Side-chain changes in a minibinder against a bacteriocin immunity protein

The site on this bacteriocin immunity protein from Lactobacillales posed a mixed chemical problem. Its helices and loops placed aliphatic and aromatic side chains close to lysines, arginines and serines, so a binder had to cover nonpolar surface while accommodating charged and polar neighbours. Every structure and outcome described here was computed, and none was measured.

Target sequence, possibly one domain of the full protein: MVKISKESQLIEEISGLIDNSNISTQELEILSNAKNKLEQKKYTPKVIAELKSDLAPLARNLSLSKDVVSFYARLSQEFIDRGQRGMWIFPTR

Starting binder, a helical design of 70 residues: SMEMADILILIIIIIIDDALTLIRDRHDPLARRIRRTIRRIKAVVRRGNGSERTYRRFIRILRRFIAQAQ

Backbone model:
């Protein structure tokens, strides 16, 4: 069985968001740039940090689509202090 | 589909992550105030019964803190 890398899983998730017609042109540009960097084998933690930095103004301005909010929130919980500090447990939805 | 309150909670999580990243190794009075405020916001969000108006207020507070910490 071939192990799917974290980078490949992230690329697939981003590709799914891009294919969703409910994202804005700005979200498309930001997500596509991150996808390209991952495909170029750039250092994944740096790509994630840059992606979060690019999306952060949209989050603060309430300009993110619902699907991108969900994706970004998972990134935040997954990468905040390796999930130990301030772990967020949402009620099941 | 998600209700607006649920979306706002996710946005609060995102912005808290940003704020904590910004002040990660800081221990000055502003950083301590931001951490204390975040702790209080988390407590309210964890109850799960906040209004949309309350969650939008938290976002405004956090946005102001990030601007001050920049």
């Amino acid at each position: 069985m071939v192990k799917i890398s974290k980078e490949s899983q992230l690329i697939e998730e981003i590709s799914g968001l891009i294919d969703n017609s409910n994202i804005s042109t700005q979200e498309l540009e930001i997500l596509s740039n991150a996808k390209n960097k991952l495909e170029q084998k750039k250092y994944t933690p740096k790509v994630i940090a840059e992606l979060k930095s690019d999306l952060a103004p949209l989050a603060r301005n309430l300009s993110l689509s619902k699907d991108v909010v969900s994706f970004y929130a998972r990134l935040s919980q997954e990468f905040i202090d390796r999930g130990q500090r301030g772990m967020w447990i949402f009620p099941t939805r | 589909s998600m209700e607006m309150a649920d979306i706002l909670i996710l946005i609060i999580i995102i912005i808290i992550d940003d704020a904590l990243t910004l002040i990660r190794d800081r221990h000055d009075p502003l950083a301590r105030r931001i951490r204390r405020t975040i702790r209080r916001i988390k407590a309210v969000v964890r109850r799960g019964n906040g209004s949309e108006r309350t969650y939008r207020r938290f976002i405004r507070i956090l946005r102001r803190f990030i601007a001050q910490a920049q």

In the starting model, the binder's first helix supplied most of the interface. Its I7, L10, I11 and I14 lay along a target surface formed by L62, K66, V69, Y72 and A73, while its D17 and D18 formed salt bridges with target K52 and R60. The second helix reached target W88, and the third met target R60 and L62. Each variant was built on the current lead and compared with it, beginning with this design.

With K42->A, the predicted affinity for the target fell sharply. The lysine, in the binder's second helix, had made no consistent target contact, whereas the alanine lay against target W88 and I89 in a shifted pose. The new contacts did not explain the loss, although the shift may have contributed.

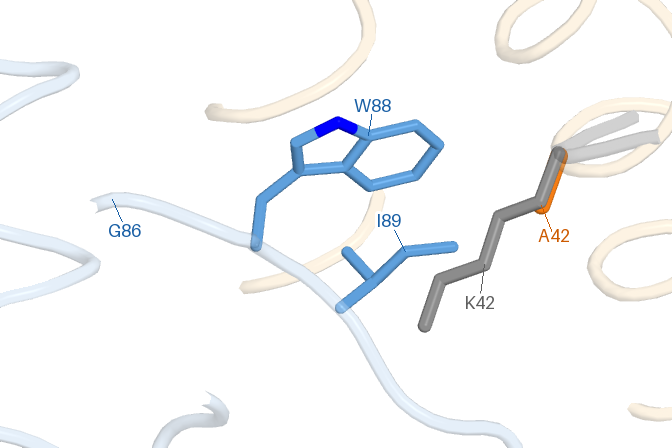
Binder K42->A beside target G86, W88 and I89, with the old side chain gray, the new one orange and target residues blue. Here and below, any dashes link polar atoms that lie close in one sampled model; the description keeps to bonds found in a majority of the models.

I11->V appeared highly detrimental to predicted binding. The isoleucine had rested on target L62 and V69 from the first helix, and with valine the binder could not be placed reliably. Valine is one carbon smaller and may have left this nonpolar patch underfilled.

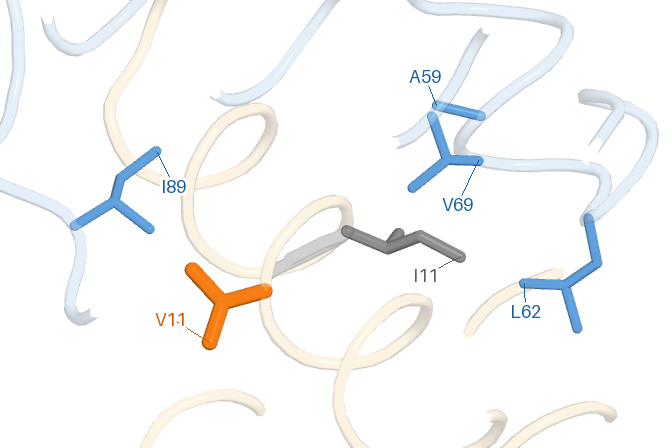
Binder I11->V with target A59, L62, V69 and I89.

Once D17->Q was made, the modelled interaction was severely undermined. This first-helix aspartate had formed a salt bridge with target K52 and had both touched and hydrogen-bonded to target S76. The variant gave no dependable binding geometry. Glutamine can form hydrogen bonds but is neutral and longer, which suggested that charge, reach or both mattered.

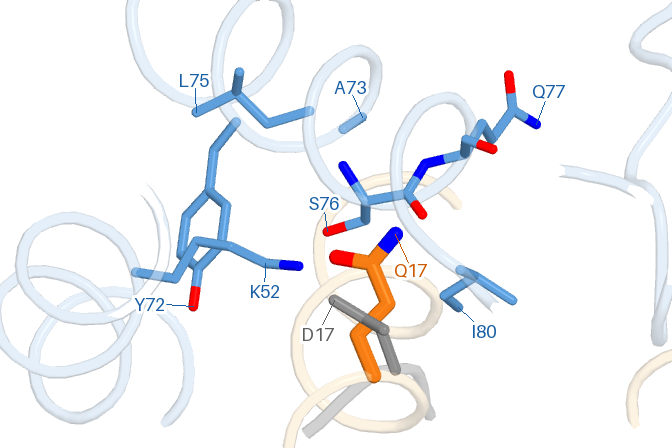
Binder D17->Q, overlaid on the earlier pose, with target K52, Y72, S76 and Q77.

Owing to I59->R, the computed complex weakened greatly. The isoleucine in the third helix had leaned on target L62, and the arginine variant had no well-defined pose. A long, charged side chain was probably a poor partner for that leucine, and nearby target R60 may have repelled it.

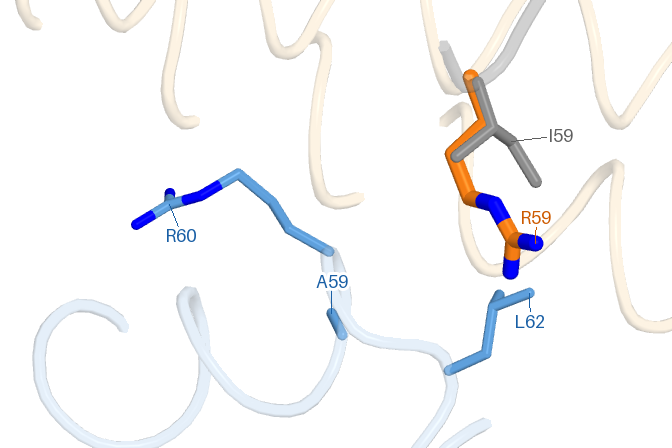
Binder I59->R, overlaid on the earlier pose, with target A59, R60 and L62.

With D17->F in place, predicted binding was far weaker than for the current lead, and the binder's placement became uncertain. Phenylalanine could supply neither the salt bridge to target K52 nor the hydrogen bond to target S76. Taken with the glutamine result, this pointed to a preference for a compact acidic group.

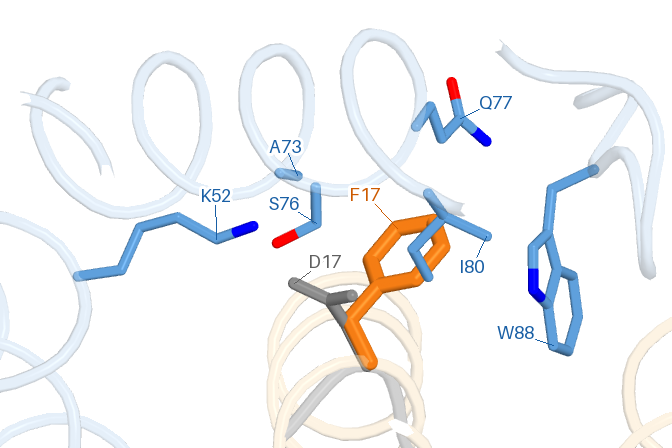
Binder D17->F, overlaid on the earlier pose, with target K52, S76, I80 and W88.

L10->Y made modelled binding much weaker. The leucine in the first helix had contacted target V69 and A73, and tyrosine kept these partners while also reaching target F90. The added contact brought no net benefit, perhaps because the rigid ring fitted awkwardly between the helices.

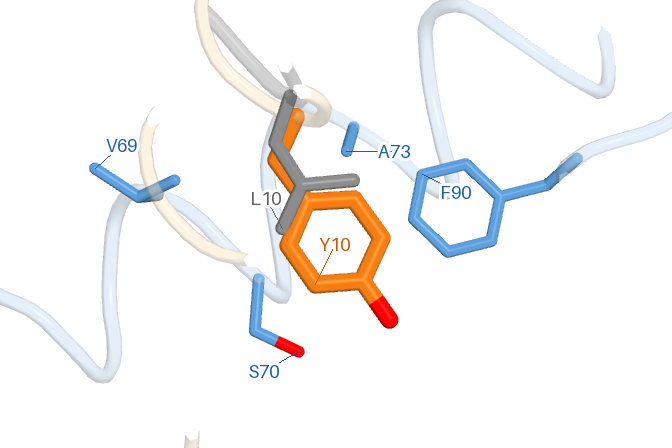
Binder L10->Y with target V69, S70, A73 and F90.

With I9->T, the expected affinity dropped steeply. This first-helix isoleucine had no persistent target contact in the starting design, yet the variant could not be positioned with confidence. The contacts offered no explanation. Threonine is more polar and less suited to helices, so an effect on the binder's own structure was possible.

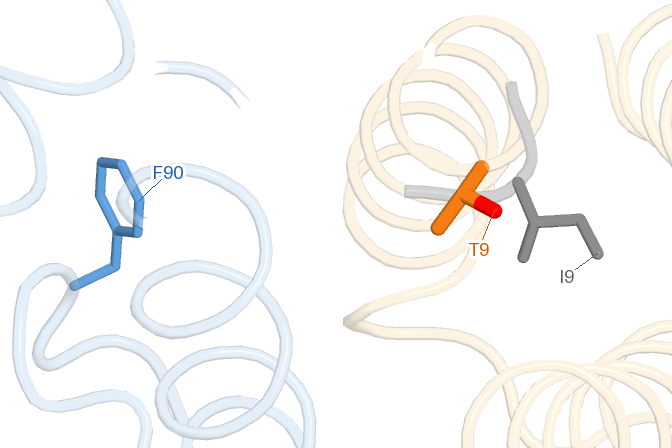
Binder I9->T with target F90.

I11->Y appeared beneficial to predicted binding, and this variant became the current lead. Tyrosine retained the isoleucine's contacts with target L62 and V69, added target A59 and L64, and hydrogen-bonded to the backbone of L62 and L64. The gain plausibly came from pairing a ring that covered nonpolar surface with a hydroxyl that reached the loop, where backbone groups are often free to take a partner.

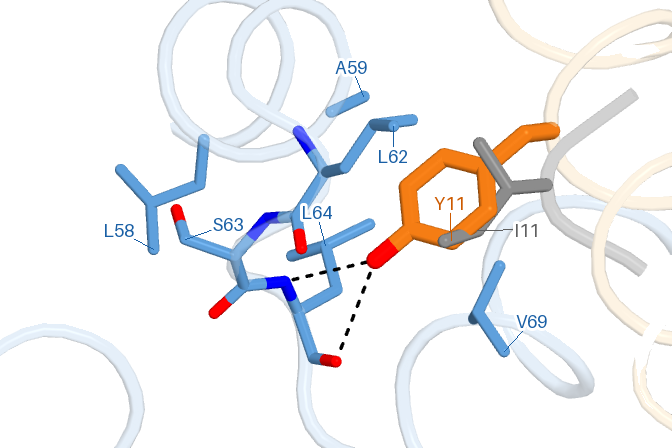
Binder I11->Y with target A59, L62, S63, L64 and V69.

Once I14->K was introduced, the computed interaction was badly weakened. The isoleucine had sat against target V69, Y72 and A73 in the middle of the first helix's binding face, and no trustworthy pose emerged with lysine. Burying a charge on this largely nonpolar surface was the likely cost.

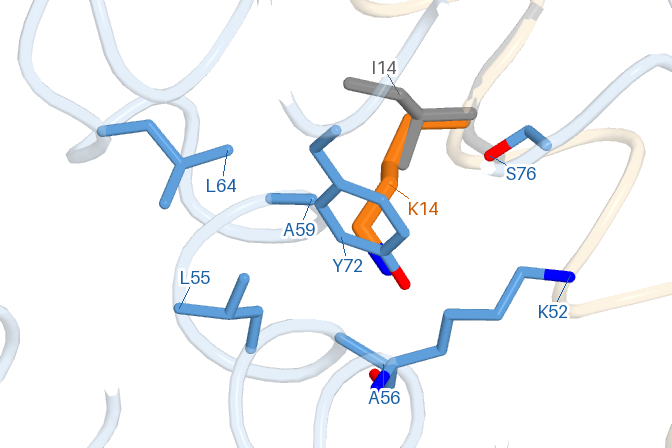
Binder I14->K, overlaid on the earlier pose, with target K52, A56, A59, L64 and Y72.

Owing to I15->L, the predicted complex became much weaker. In the current lead this first-helix isoleucine touched target A59, whereas the leucine variant had no reliable placement. The two side chains are isomers of similar hydrophobicity, so the position of the branch seemed to matter.

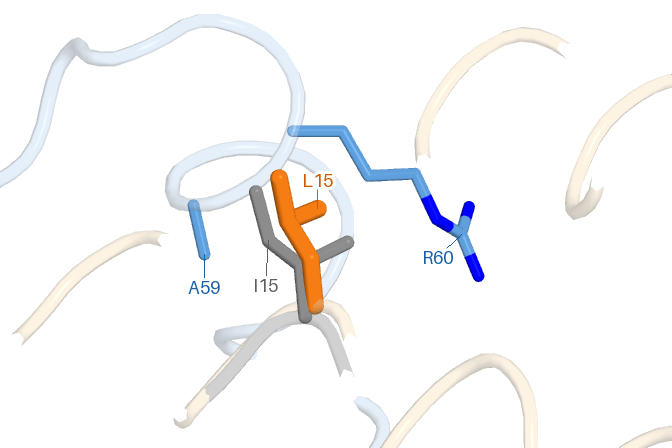
Binder I15->L, overlaid on the earlier pose, with target A59 and R60.

With Y11->L in place, modelled binding was weaker than for the current lead. Leucine still met target L62 and V69 but gave up A59, L64 and the backbone hydrogen bonds. The pose moved, and binder I13 gained target Q77, while binder I9, I59 and R63 lost target W88, L62 and R60, respectively. An aliphatic side chain apparently could not replace the ring and hydroxyl.

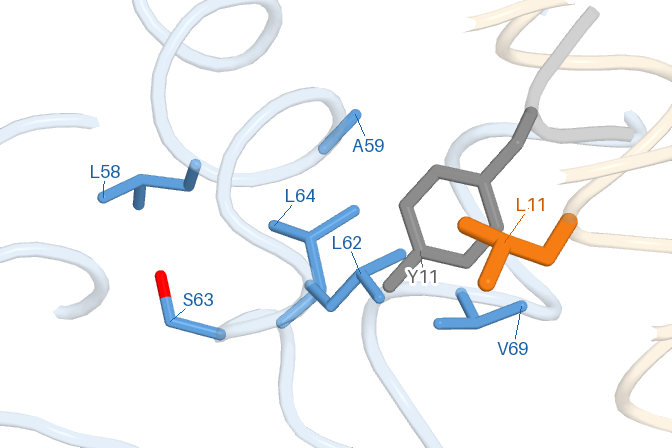
Binder Y11->L with target A59, L62, S63, L64 and V69.

V45->L made essentially no difference to predicted binding and was not kept. The valine in the second helix had only grazed target W88, and leucine made fuller contact with it, while binder R63 lost its contact with target R60. These changes may have offset each other, or both may have been minor.

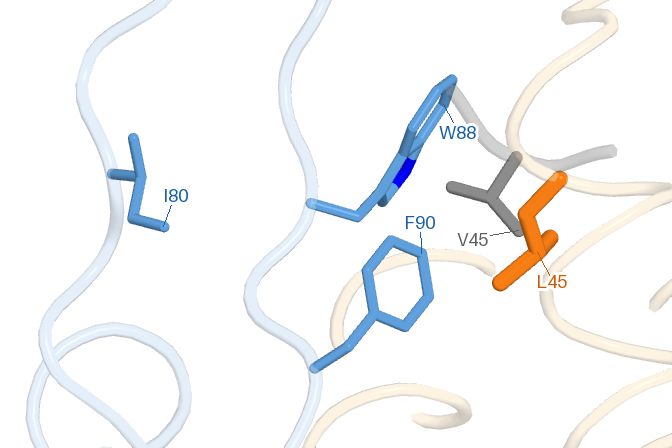
Binder V45->L with target I80, W88 and F90.

With L10->I, the computed affinity fell a long way. Leucine had contacted target V69, S70 and A73 in the current lead, but isoleucine kept only V69. A new contact between binder D6 and target W88 did not compensate. Branching next to the backbone may have put bulk where the facing helix could not accept it.

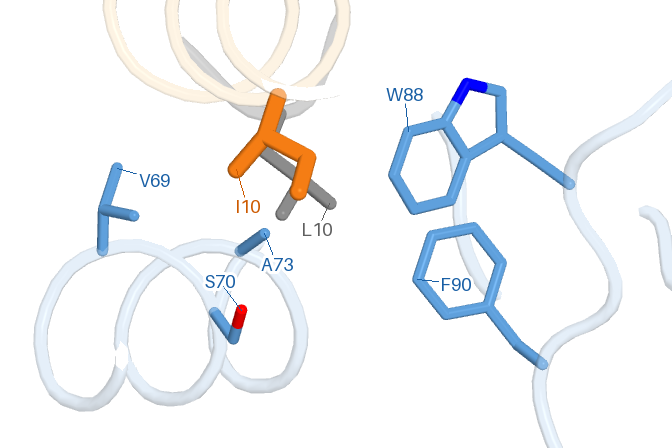
Binder L10->I with target V69, S70, A73, W88 and F90.

L10->G appeared favorable for modelled binding, and the current lead now carried L10->G + I11->Y. Glycine only brushed target V69 and A73, where leucine had made full contact. The pose shifted, binder E3 formed a salt bridge with target K66, and binder I13 reached target Q77, although binder I9 lost target W88. Glycine usually costs helix stability, so the benefit probably came from letting the binder settle differently. A tight spot that tolerated leucine, but neither a ring nor a branch near the backbone, would fit all the results at this position.

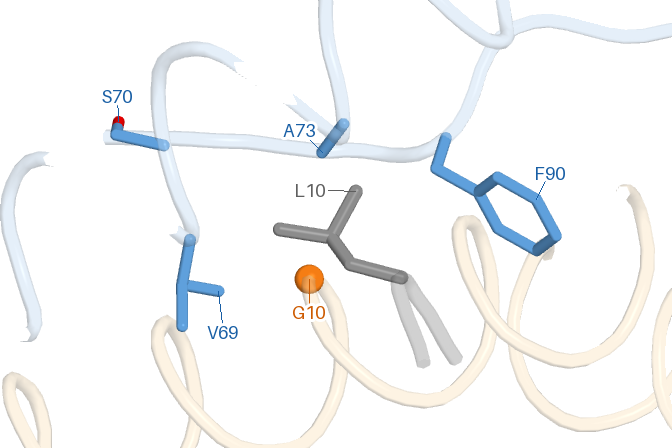
Binder L10->G with target V69, S70, A73 and F90.

Once D25->H was made, the predicted interaction remained much as in the current lead, which was retained. Neither side chain made a lasting target contact from this binder loop, consistent with a position outside the interface.

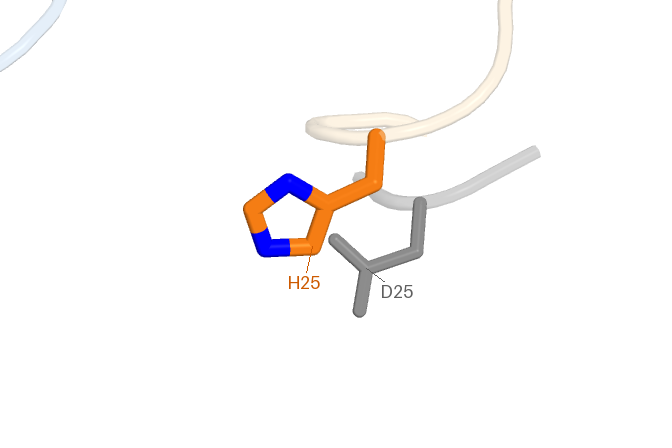
Binder D25->H, with no target residue near enough to be drawn.

Owing to Y11->V, the modelled complex weakened drastically. In the current lead, tyrosine lay against target A59, L62, L64 and V69 and hydrogen-bonded to the backbone of L62, S63 and L64. Valine kept only the nonpolar contacts with L62 and V69, though binder I14 picked up target A59. As in the starting design, valine seemed too small here, and it had no hydroxyl to offer the loop.

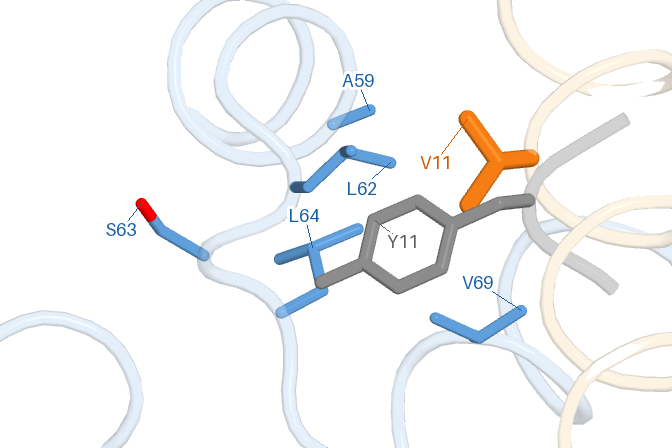
Binder Y11->V with target A59, L62, S63, L64 and V69.

With K42->E in place, expected binding was about the same as for the current lead, and the mutation was not carried forward. The lysine by now rested on target W88, and glutamate exchanged that contact for a salt bridge with target R85. The two interactions may have been of similar value.

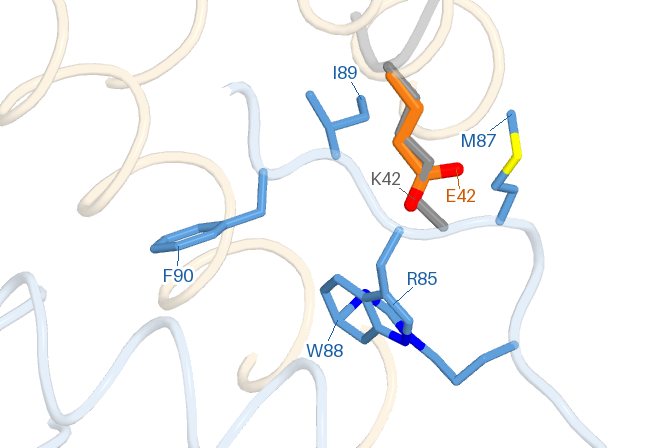
Binder K42->E with target R85, M87, W88, I89 and F90.

E3->D made predicted binding no different, leaving the current lead in place. The glutamate near the start of the first helix had paired with target K66, whereas the shorter aspartate found no regular partner. That salt bridge therefore seemed to contribute little, and it was unlikely to be the main reason for the gain from L10->G.

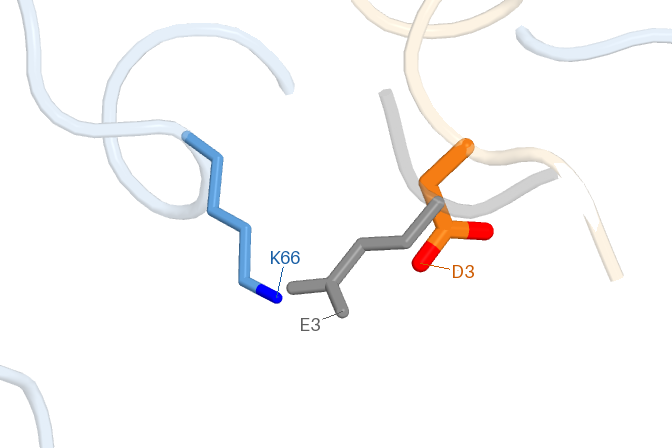
Binder E3->D with target K66.

With K42->I, the computed affinity stayed about where it was, and lysine was retained. Isoleucine lay against target W88 as lysine had. Positive, negative and nonpolar side chains thus served about equally here. The earlier loss with alanine could have reflected its small size or the different design in which it was tested.

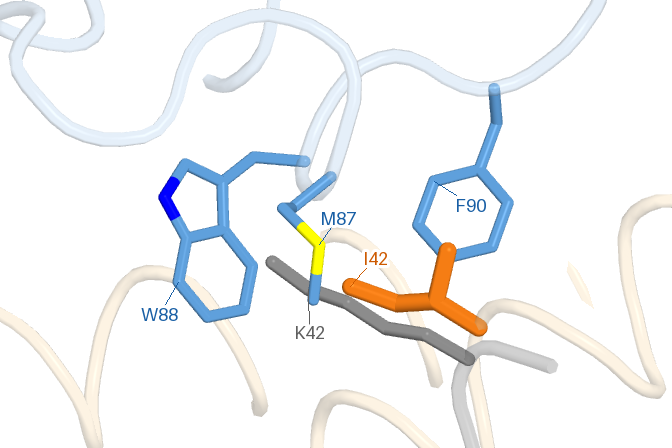
Binder K42->I with target M87, W88 and F90.

The best design overall carried L10->G + I11->Y. Its predicted binding was far better than that of the starting design, and its interface was modelled with confidence.

Final sequence: SMEMADILIGYIIIIIDDALTLIRDRHDPLARRIRRTIRRIKAVVRRGNGSERTYRRFIRILRRFIAQAQ

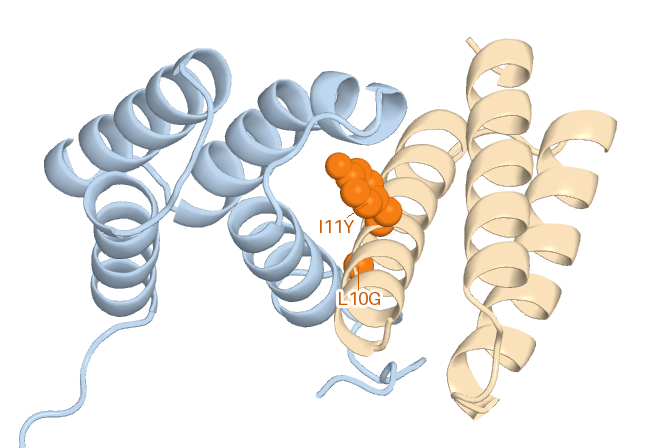
The whole final complex, with the target pale blue, the binder pale orange and the side chains that differ from the start shown as orange spheres.

For this target, the predictions favored an interface carried mainly by the binder's first helix. They favored tyrosine at binder position 11, covering target A59, L62, L64 and V69 while hydrogen-bonding to the loop backbone, and glycine beside it at position 10, facing target V69 and A73. They also favored keeping aspartate at binder position 17 for target K52 and S76, isoleucine at 14 for target V69, Y72 and A73, and isoleucine at 59 for target L62. Binder I9 and I15 were best left alone, for less clear reasons. Binder I13 against target W88 and F90, and binder D18 paired with target R60, belonged to the final interface but were never varied.

The predictions disfavored positive charge at binder positions 14 and 59, neutral replacements at 17, aliphatic side chains in place of tyrosine at 11, and tyrosine or isoleucine at 10. The mutations tried at binder positions 3, 25 and 45 were tolerated, as were those at 42 other than alanine. An added contact alone was a poor guide to predicted binding, which seemed to depend more on how well each side chain's shape and polarity matched its patch of the target.